# A nanobody against a putative ATP-dependent zinc protease domain

Target sequence: MSAPLPASGALTTVGWREWVAFPDLGLPAVRCKVDTGAATSSLHASRIETFERDGEPWARFVVRPFFRRHRQVRVRCEAPIVDERHVRSSSGHEDLRIVVGVTLRLGVRSDAPQWPIEVTLADRASMQFPMLLGREAMKGRVAVDPGASFLLGHVEHAAALYE

Starting nanobody (VHH): EVQLLESGGGLVQPGGSLRLSCAASGRSSGLYIMGWFRQAPGKGREFVATITRIKLNTYYGDSVKGRFTISRDNSKNTAYLQMNSLRAEDTAVYYCAADYQVTEDVSDPDGYAYWGQGTQVTVSS

Computed backbone of the complex, before any changes:
């Protein structure tokens, strides 16, 4: 028996793009595209490797949250692996991706709502948005205003949050 | 610091079977992919099979599908290739390959950092 969906007033309204955070990964501000066309969220990462921690599979990877200025900012991250799946790219190729469990904070304020989500890790060098927020993570929590941006607040000096 | 050691190669008649093993040692726990490539004289390395650690997903080259079965035992850090219905064109040196790195294309040998020395498989009357 599934829980009922919350009333619409319980949903957080977001624009089509927002800043988010991943406290467990040391990522205080990541630009995020809200992507209702995708079921599973994705996080751009490089040097994706598996290892074991206490007999359980974990991933280590590098996130570069900025793609124009401050490209030297690199964060080494670790997260538990929860799945492995094929994901069909826009070109029609199937790519093998691992899925990690992370805590999403919806916004950069310390009091912003946060909850566990699953993200695929993808090395997509051409992406403007390191984070794509998909329907699985949004269900019951998020409503999208497709004409708005950064409703949860602008971040003027995001790179300074990584110092 | 990962070392891969193949075994189980040899001479076999057409239609026969062989089972290859690849034992990983050193810092071998947590290897994501373990697989097999083969190389016949004068040819590049051809993808044979690979298996992932997480869900034990298997992938096979088109020329071996239905005849070869890959498996792995993570407690022994060992991968196995069961080769059935062998043909003359399966004659090659078989190389074990592995990596910690998650690769988008398991059939690309450049996605594998660690390689064994190879074991000869010869299918001949």
């Amino acid at each position: 028996m599934s829980a009922p969906l919350p009333a619409s007033g319980a949903l957080t309204t977001v624009g089509w793009r927002e800043w988010v955070a991943f406290p467990d990964l040391g990522l205080p501000a990541v630009r995020c595209k809200v992507d209702t066309g995708a079921a599973t969220s994705s996080l751009h990462a490089s040097r994706i490797e598996t290892f074991e921690r206490d007999g359980e599979p974990w991933a280590r990877f590098v996130v570069r949250p900025f793609f124009r200025r401050h490209r030297q900012v690199r964060v080494r991250c670790e997260a538990p692996i929860v799945d492995e799946r094929h994901v069909r790219s826009s070109s029609g190729h199937e790519d093998l991706r691992i899925v990690v469990g992370v805590t999403l904070r919806l916004g950069v304020r310390s009091d912003a709502p946060q909850w566990p989500i699953e993200v695929t890790l993808a090395d997509r060098a051409s992406m403007q948005f390191p984070m794509l927020l998909g329907r699985e993570a949004m269900k019951g929590r998020v409503a999208v205003d497709p004409g708005a941006s950064f409703l949860l607040g602008h971040v003027e000096h995001a790179a300074a949050l990584y110092e | 610091e990962v070392q891969l050691l193949e075994s189980g190669g040899g001479l076999v008649q057409p239609g026969g079977s062989l089972r290859l093993s690849c034992a990983a040692s050193g810092r071998s726990s947590g290897l994501y992919i373990m697989g097999w490539f083969r190389q016949a004289p004068g040819k590049g390395r051809e993808f044979v099979a690979t298996i992932t650690r997480i869900k034990l997903n298997t992938y096979y080259g088109d020329s071996v599908k239905g005849r070869f079965t890959i498996s792995r035992d993570n407690s022994k850090n060992t991968a196995y290739l069961q080769m059935n219905s062998l043909r003359a064109e399966d004659t090659a040196v078989y190389y074990c390959a592995a990596d910690y790195q998650v690769t988008e294309d398991v059939s690309d040998p450049d996605g594998y950092a660690y390689w064994g020395q190879g074991t000869q498989v010869t299918v001949s009357s």

The target was a putative ATP-dependent zinc protease domain-containing protein from the Bacteroidota/Chlorobiota group, possibly just one domain of it. All structures and binding effects here are computational predictions, with no experimental measurement behind them. Numbering is sequential along each chain, with no antibody scheme applied.

The site lay mostly on the target's strands, around I48–E52, I81–H86 and H93–I98. It mixed acidic residues (E52, D83, E84, D95) with nonpolar ones (I48, P57, I81, L96, I98). In the starting model, the binder's CDR1 lay against target T50, CDR2 gathered around E84, and CDR3 ran alongside I48–T50 and reached toward D95. Mutations always refer to the binder, and each variant was made from the running best and compared with it.

## CDR1 and the surface around target T50

S29L+G30A scored far below the starting design. Binder S29 had only grazed target E52, while the backbone of G30 had hydrogen-bonded to T50. The variant could not be placed on the target with confidence, so it had no reliable new contacts. Glycine permits backbone angles that alanine resists, and leucine is a poor partner for a carboxylate, so either mutation might have been responsible.

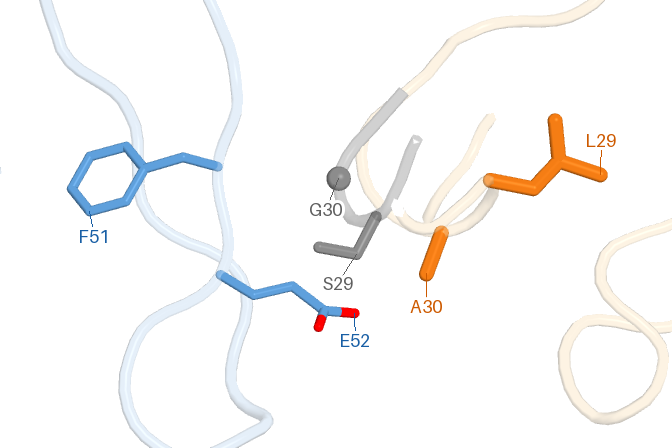
G30A and S29L near target F51 and E52, laid onto the earlier pose, with old side chains gray, new ones orange and target residues blue. In every panel, a dashed line is a polar contact in that particular model; the description keeps to bonds found in a majority of the models.

Y32R+K55H was predicted to weaken binding severely. Binder Y32 had rested against target T50, E84, L96 and I98 and hydrogen-bonded to E84, and K55 had formed a salt bridge with D83. No dependable pose emerged. Arginine might seem suited to an acidic site, but here it replaced a ring in largely nonpolar surroundings, while histidine, shorter than lysine and mostly neutral, was unlikely to preserve the salt bridge.

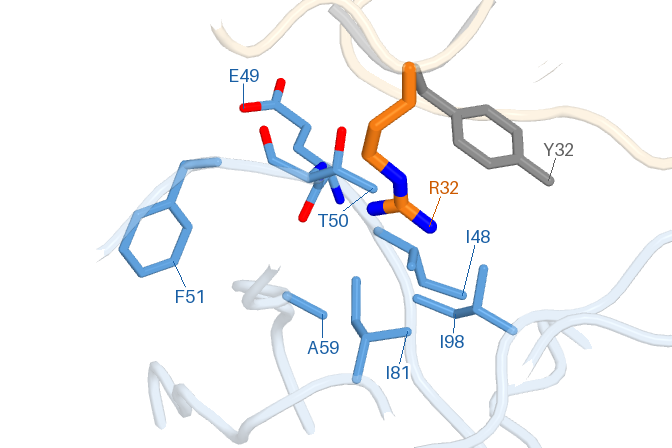
Y32R laid onto the earlier pose, among target residues including T50, I81 and I98.

With G30N+Y32T, predicted affinity was much lower, and the binding mode was uncertain. Threonine is probably too short to span target T50, L96 and I98 as the tyrosine had. Asparagine also added a side chain where the binder's backbone had approached T50, and the two effects could not be separated.

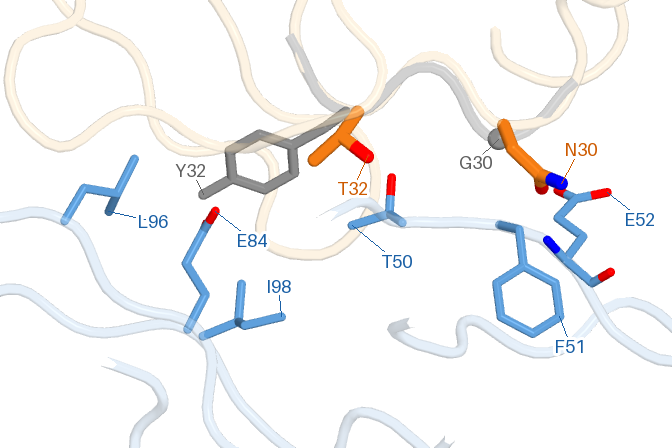
Y32T and G30N laid onto the earlier pose, near target T50, E52, L96 and I98.

Y32S on its own made the modelled interaction far weaker, again without a trustworthy pose. This isolated position 32. Serine kept a hydroxyl but had neither the tyrosine's reach toward target E84 nor its broad nonpolar face, which suggested that a small polar group could not stand in for the ring.

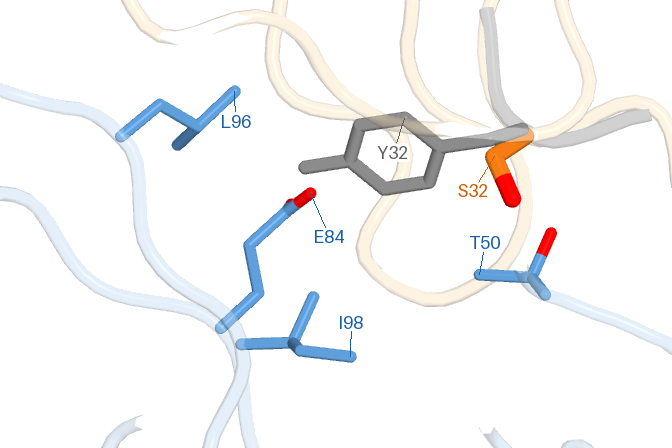
Y32S laid onto the earlier pose, facing target T50, E84, L96 and I98.

The modelled interface deteriorated sharply with G30F+Y32H, which also lacked a credible placement. Histidine retained a ring, though a smaller and more polar one, beside target L96 and I98. Phenylalanine at binder position 30 may have crowded the approach to T50. The starting design remained the running best.

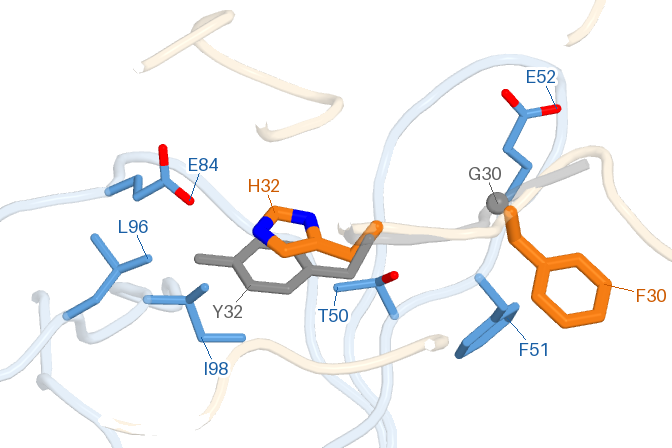
Y32H and G30F laid onto the earlier pose, near target T50, F51, L96 and I98.

## CDR2 beside target H86 and CDR3 beside E49

N57L was predicted to strengthen binding and became the running best. Binder N57 had hydrogen-bonded to target E84, whereas leucine lay along E84, R85 and H86. Nearby, binder T52 gained contact with L96, Y59 reached E94, and the K55 backbone hydrogen-bonded to E84, although G30 and Y100 lost their backbone bonds to T50. Even charged residues offer nonpolar carbon to lean on, and covering that surface was apparently worth more than the asparagine's hydrogen bond.

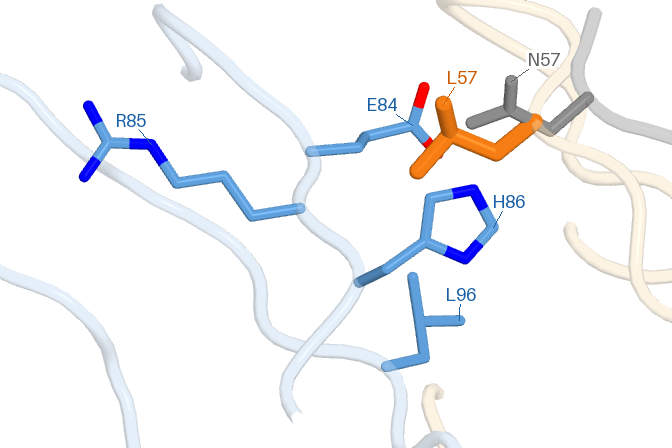
N57L beside target E84, R85, H86 and L96.

Q101R left predicted affinity about the same, and it was not carried forward. Like the glutamine, arginine leaned against target E49, with no salt bridge despite the opposite charges. The backbone bonds from binder G30 and Y100 to T50 returned, but Y32 lost its packing against E84, L57 drew away from H86, and Y59 lost a hydrogen bond to the D95 backbone. Those shifts may simply have cancelled out.

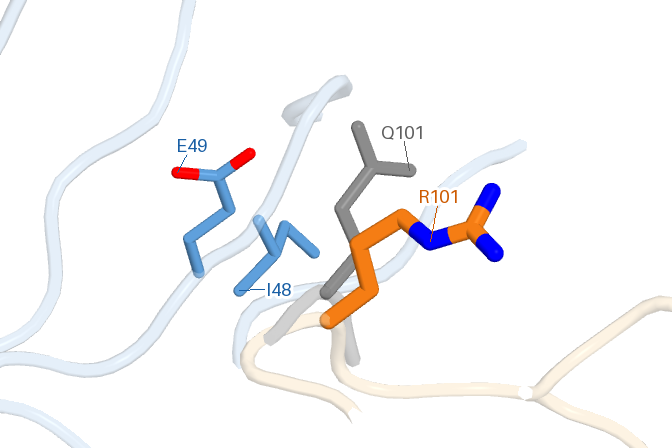
Q101R beside target I48 and E49.

## The surface around target E84 and L96

Y32G+D105S scored below the running best. A pose was obtained, in which glycine only brushed target T50 and the tyrosine's contacts with E84, L96 and I98 were gone. Serine removed a like-charge pairing between binder D105 and target D95 but hardly engaged that residue. Elsewhere, binder R53 settled against E52 and V102 lost contact with I48. The missing ring was the likelier cost. The drop was milder than with Y32S, perhaps because of the relieved repulsion or the presence of L57, but no variant separated those possibilities.

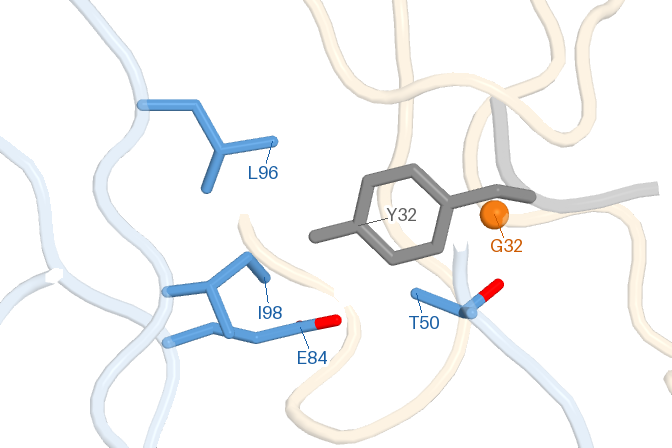
Y32G with target T50, E84, L96 and I98.

Y32W+L57P made the modelled interaction much weaker and gave no reliable pose. Tryptophan may have been too large for the tyrosine's place among target T50, L96 and I98. Proline, however, removed the leucine that had covered E84–H86 and constrained the CDR2 backbone, so the result was no clean test of a larger ring.

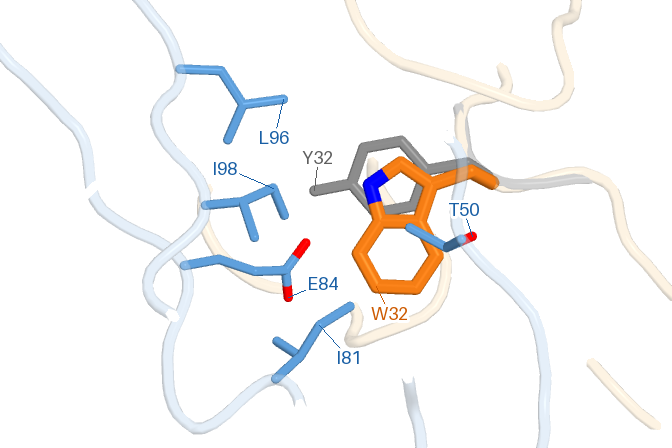
Y32W laid onto the earlier pose, among target T50, I81, E84, L96 and I98.

Predicted affinity was also far lower for T52N+Y59P, whose position on the target was unresolved. Binder T52 had hydrogen-bonded to target E84 and touched L96. Y59 had covered H86, E94, D95 and L96 and bonded to the D95 backbone. Asparagine lacks threonine's methyl group, and proline both shortens the side chain and removes a backbone hydrogen-bond donor, so either could have unsettled CDR2.

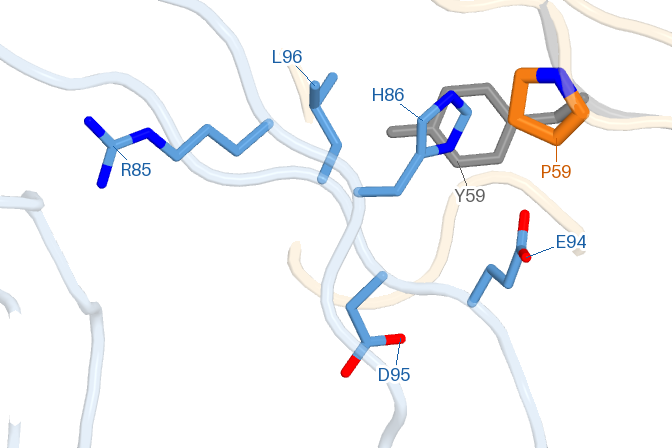
Y59P laid onto the earlier pose, near target R85, H86, E94, D95 and L96.

T52M alone scored far below the running best, with no convincing binding mode. Methionine is longer than threonine and has no hydroxyl to offer target E84. The position seemed to need a compact residue able to bond to that carboxylate while resting against L96, so added hydrophobicity was no general recipe.

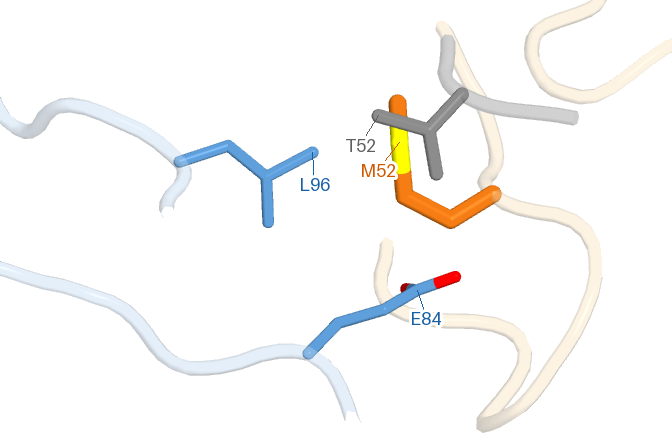
T52M near target E84 and L96.

I54N was predicted to weaken binding greatly, and its pose was likewise uncertain. The binder's isoleucine had nestled against target P57, I81 and E84. Asparagine is of similar size, but neither the P57 nor the I81 side chain can satisfy an amide, so the loss probably reflected a need for nonpolar contact.

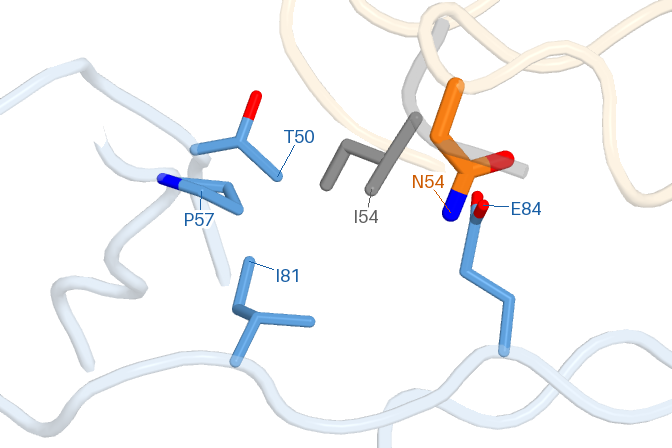
I54N laid onto the earlier pose, facing target T50, P57, I81 and E84.

With Y32F+R53W the modelled interface improved, and this variant became the running best. Binder F32 gave up the tyrosine's contacts with target E84 but still covered T50, L96 and I98, and its backbone hydrogen-bonded to T50. W53 traded the arginine's salt bridge with E52 for a broad contact across T50, F51, E52 and P57. Binder S29 now hydrogen-bonded to E52, and the backbones of G30 and I54 bonded to T50 and E84 respectively. Y59 lost its hold on D95, as did Q101 on E49.

The tyrosine hydroxyl was thus dispensable in this setting, and the indole plausibly buried more surface than the arginine had. Neither mutation was tried alone, however, so the gain belonged to the pair.

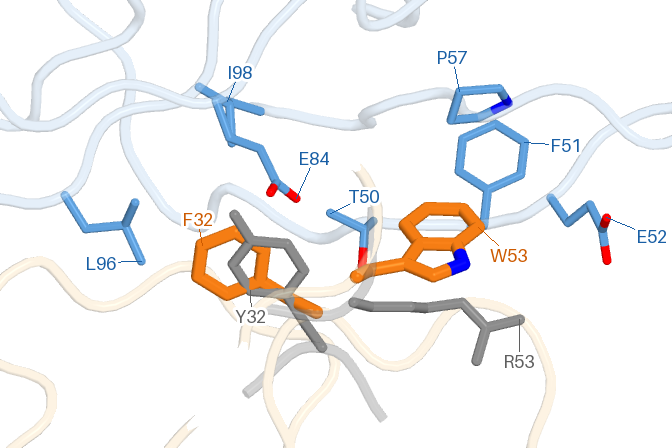
Y32F and R53W against target T50, F51, E52, P57, L96 and I98.

## The flank around target D95 and L96

E104D scored about level with the running best and was not kept. Binder E104 had touched target D95 and R97, forming a salt bridge with the latter. The shorter aspartate lost R97 and stayed against the like-charged D95. The contacts did not explain why this cost nothing, though exposed salt bridges often contribute little.

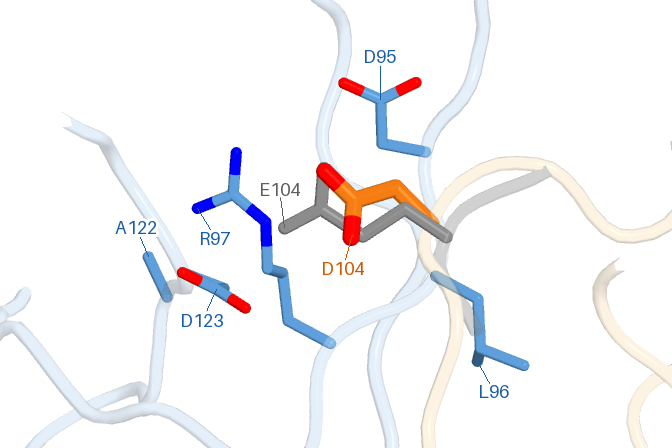
E104D near target D95, R97 and D123.

Y59L gave higher predicted affinity and became the running best. The binder's tyrosine had lain against target H86 and L96 and hydrogen-bonded to H86. Leucine gave up that bond but contacted H86, E94, D95 and L96. Around it, binder L57 reached L96, the D105 backbone bonded to D95, and E104 moved from the like-charged D95 to D123. A more compact nonpolar side chain may have let this flank seat more closely, with the eased repulsion adding to the benefit.

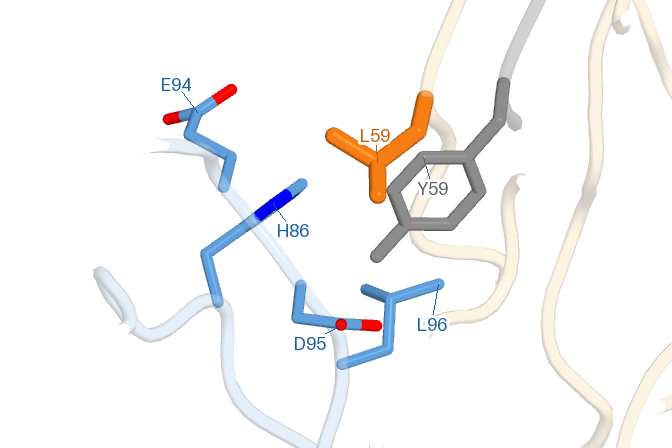
Y59L against target H86, E94, D95 and L96.

I33L left the modelled interaction essentially unchanged and was not adopted. Both isomers made only glancing contact with target L96. Binder F32 gained contact with E84 and the E104 backbone bonded to R97, while D105 lost its bond to D95. Position 33 appeared peripheral enough to tolerate this conservative swap.

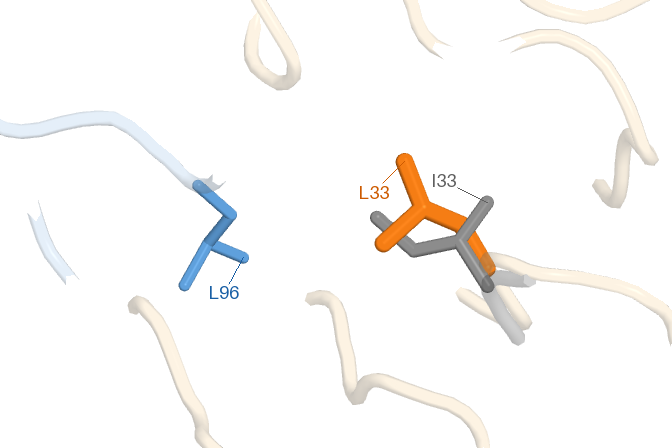
I33L beside target L96.

## The assembled interface

The best design overall carried Y32F+R53W+N57L+Y59L. It scored far above the starting nanobody, and its interface was predicted with confidence.

Final sequence: EVQLLESGGGLVQPGGSLRLSCAASGRSSGLFIMGWFRQAPGKGREFVATITWIKLLTLYGDSVKGRFTISRDNSKNTAYLQMNSLRAEDTAVYYCAADYQVTEDVSDPDGYAYWGQGTQVTVSS

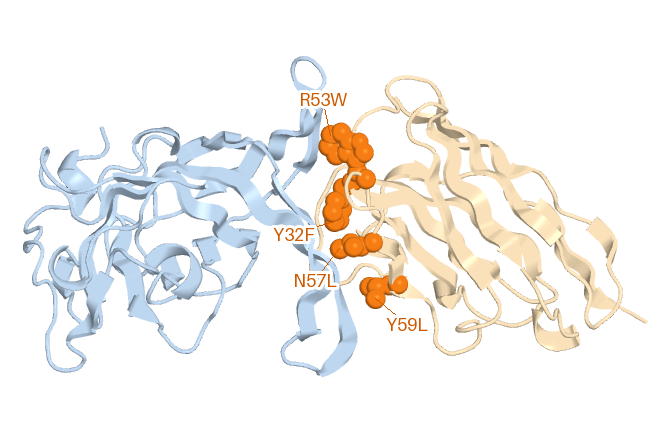
The whole final complex, with the target pale blue, the binder pale orange and the side chains that differ from the start as orange spheres.

## What this target wants from a binder

Although the site was acidic, the predictions favored covering it with well-fitted nonpolar side chains. At binder position 32 they favored a six-membered aromatic ring over target T50, L96 and I98. Phenylalanine there, paired with tryptophan at 53 across T50–E52 and P57, was the best combination modelled. They also favored isoleucine at 54 against P57 and I81, and leucines at 57 and 59 along E84–H86 and E94–L96.

Polar anchors remained in the best model. Binder T52 and the backbone of residues 53–55 hydrogen-bonded to target E84, the backbones of G30, F32 and Y100 bonded to T50, and V102 paired its backbone with I48 while touching I98. The conservative swaps at 33 and 104, and arginine at 101, made little predicted difference.

The clearest things to avoid, each disfavored as a single mutation, were a small polar residue at 32, a long one without a hydroxyl at 52, and a polar one at 54. Replacing G30, putting proline at 57 or 59, or using arginine, histidine or tryptophan at 32 also accompanied large predicted losses, but only alongside other mutations, so those cautions are less certain.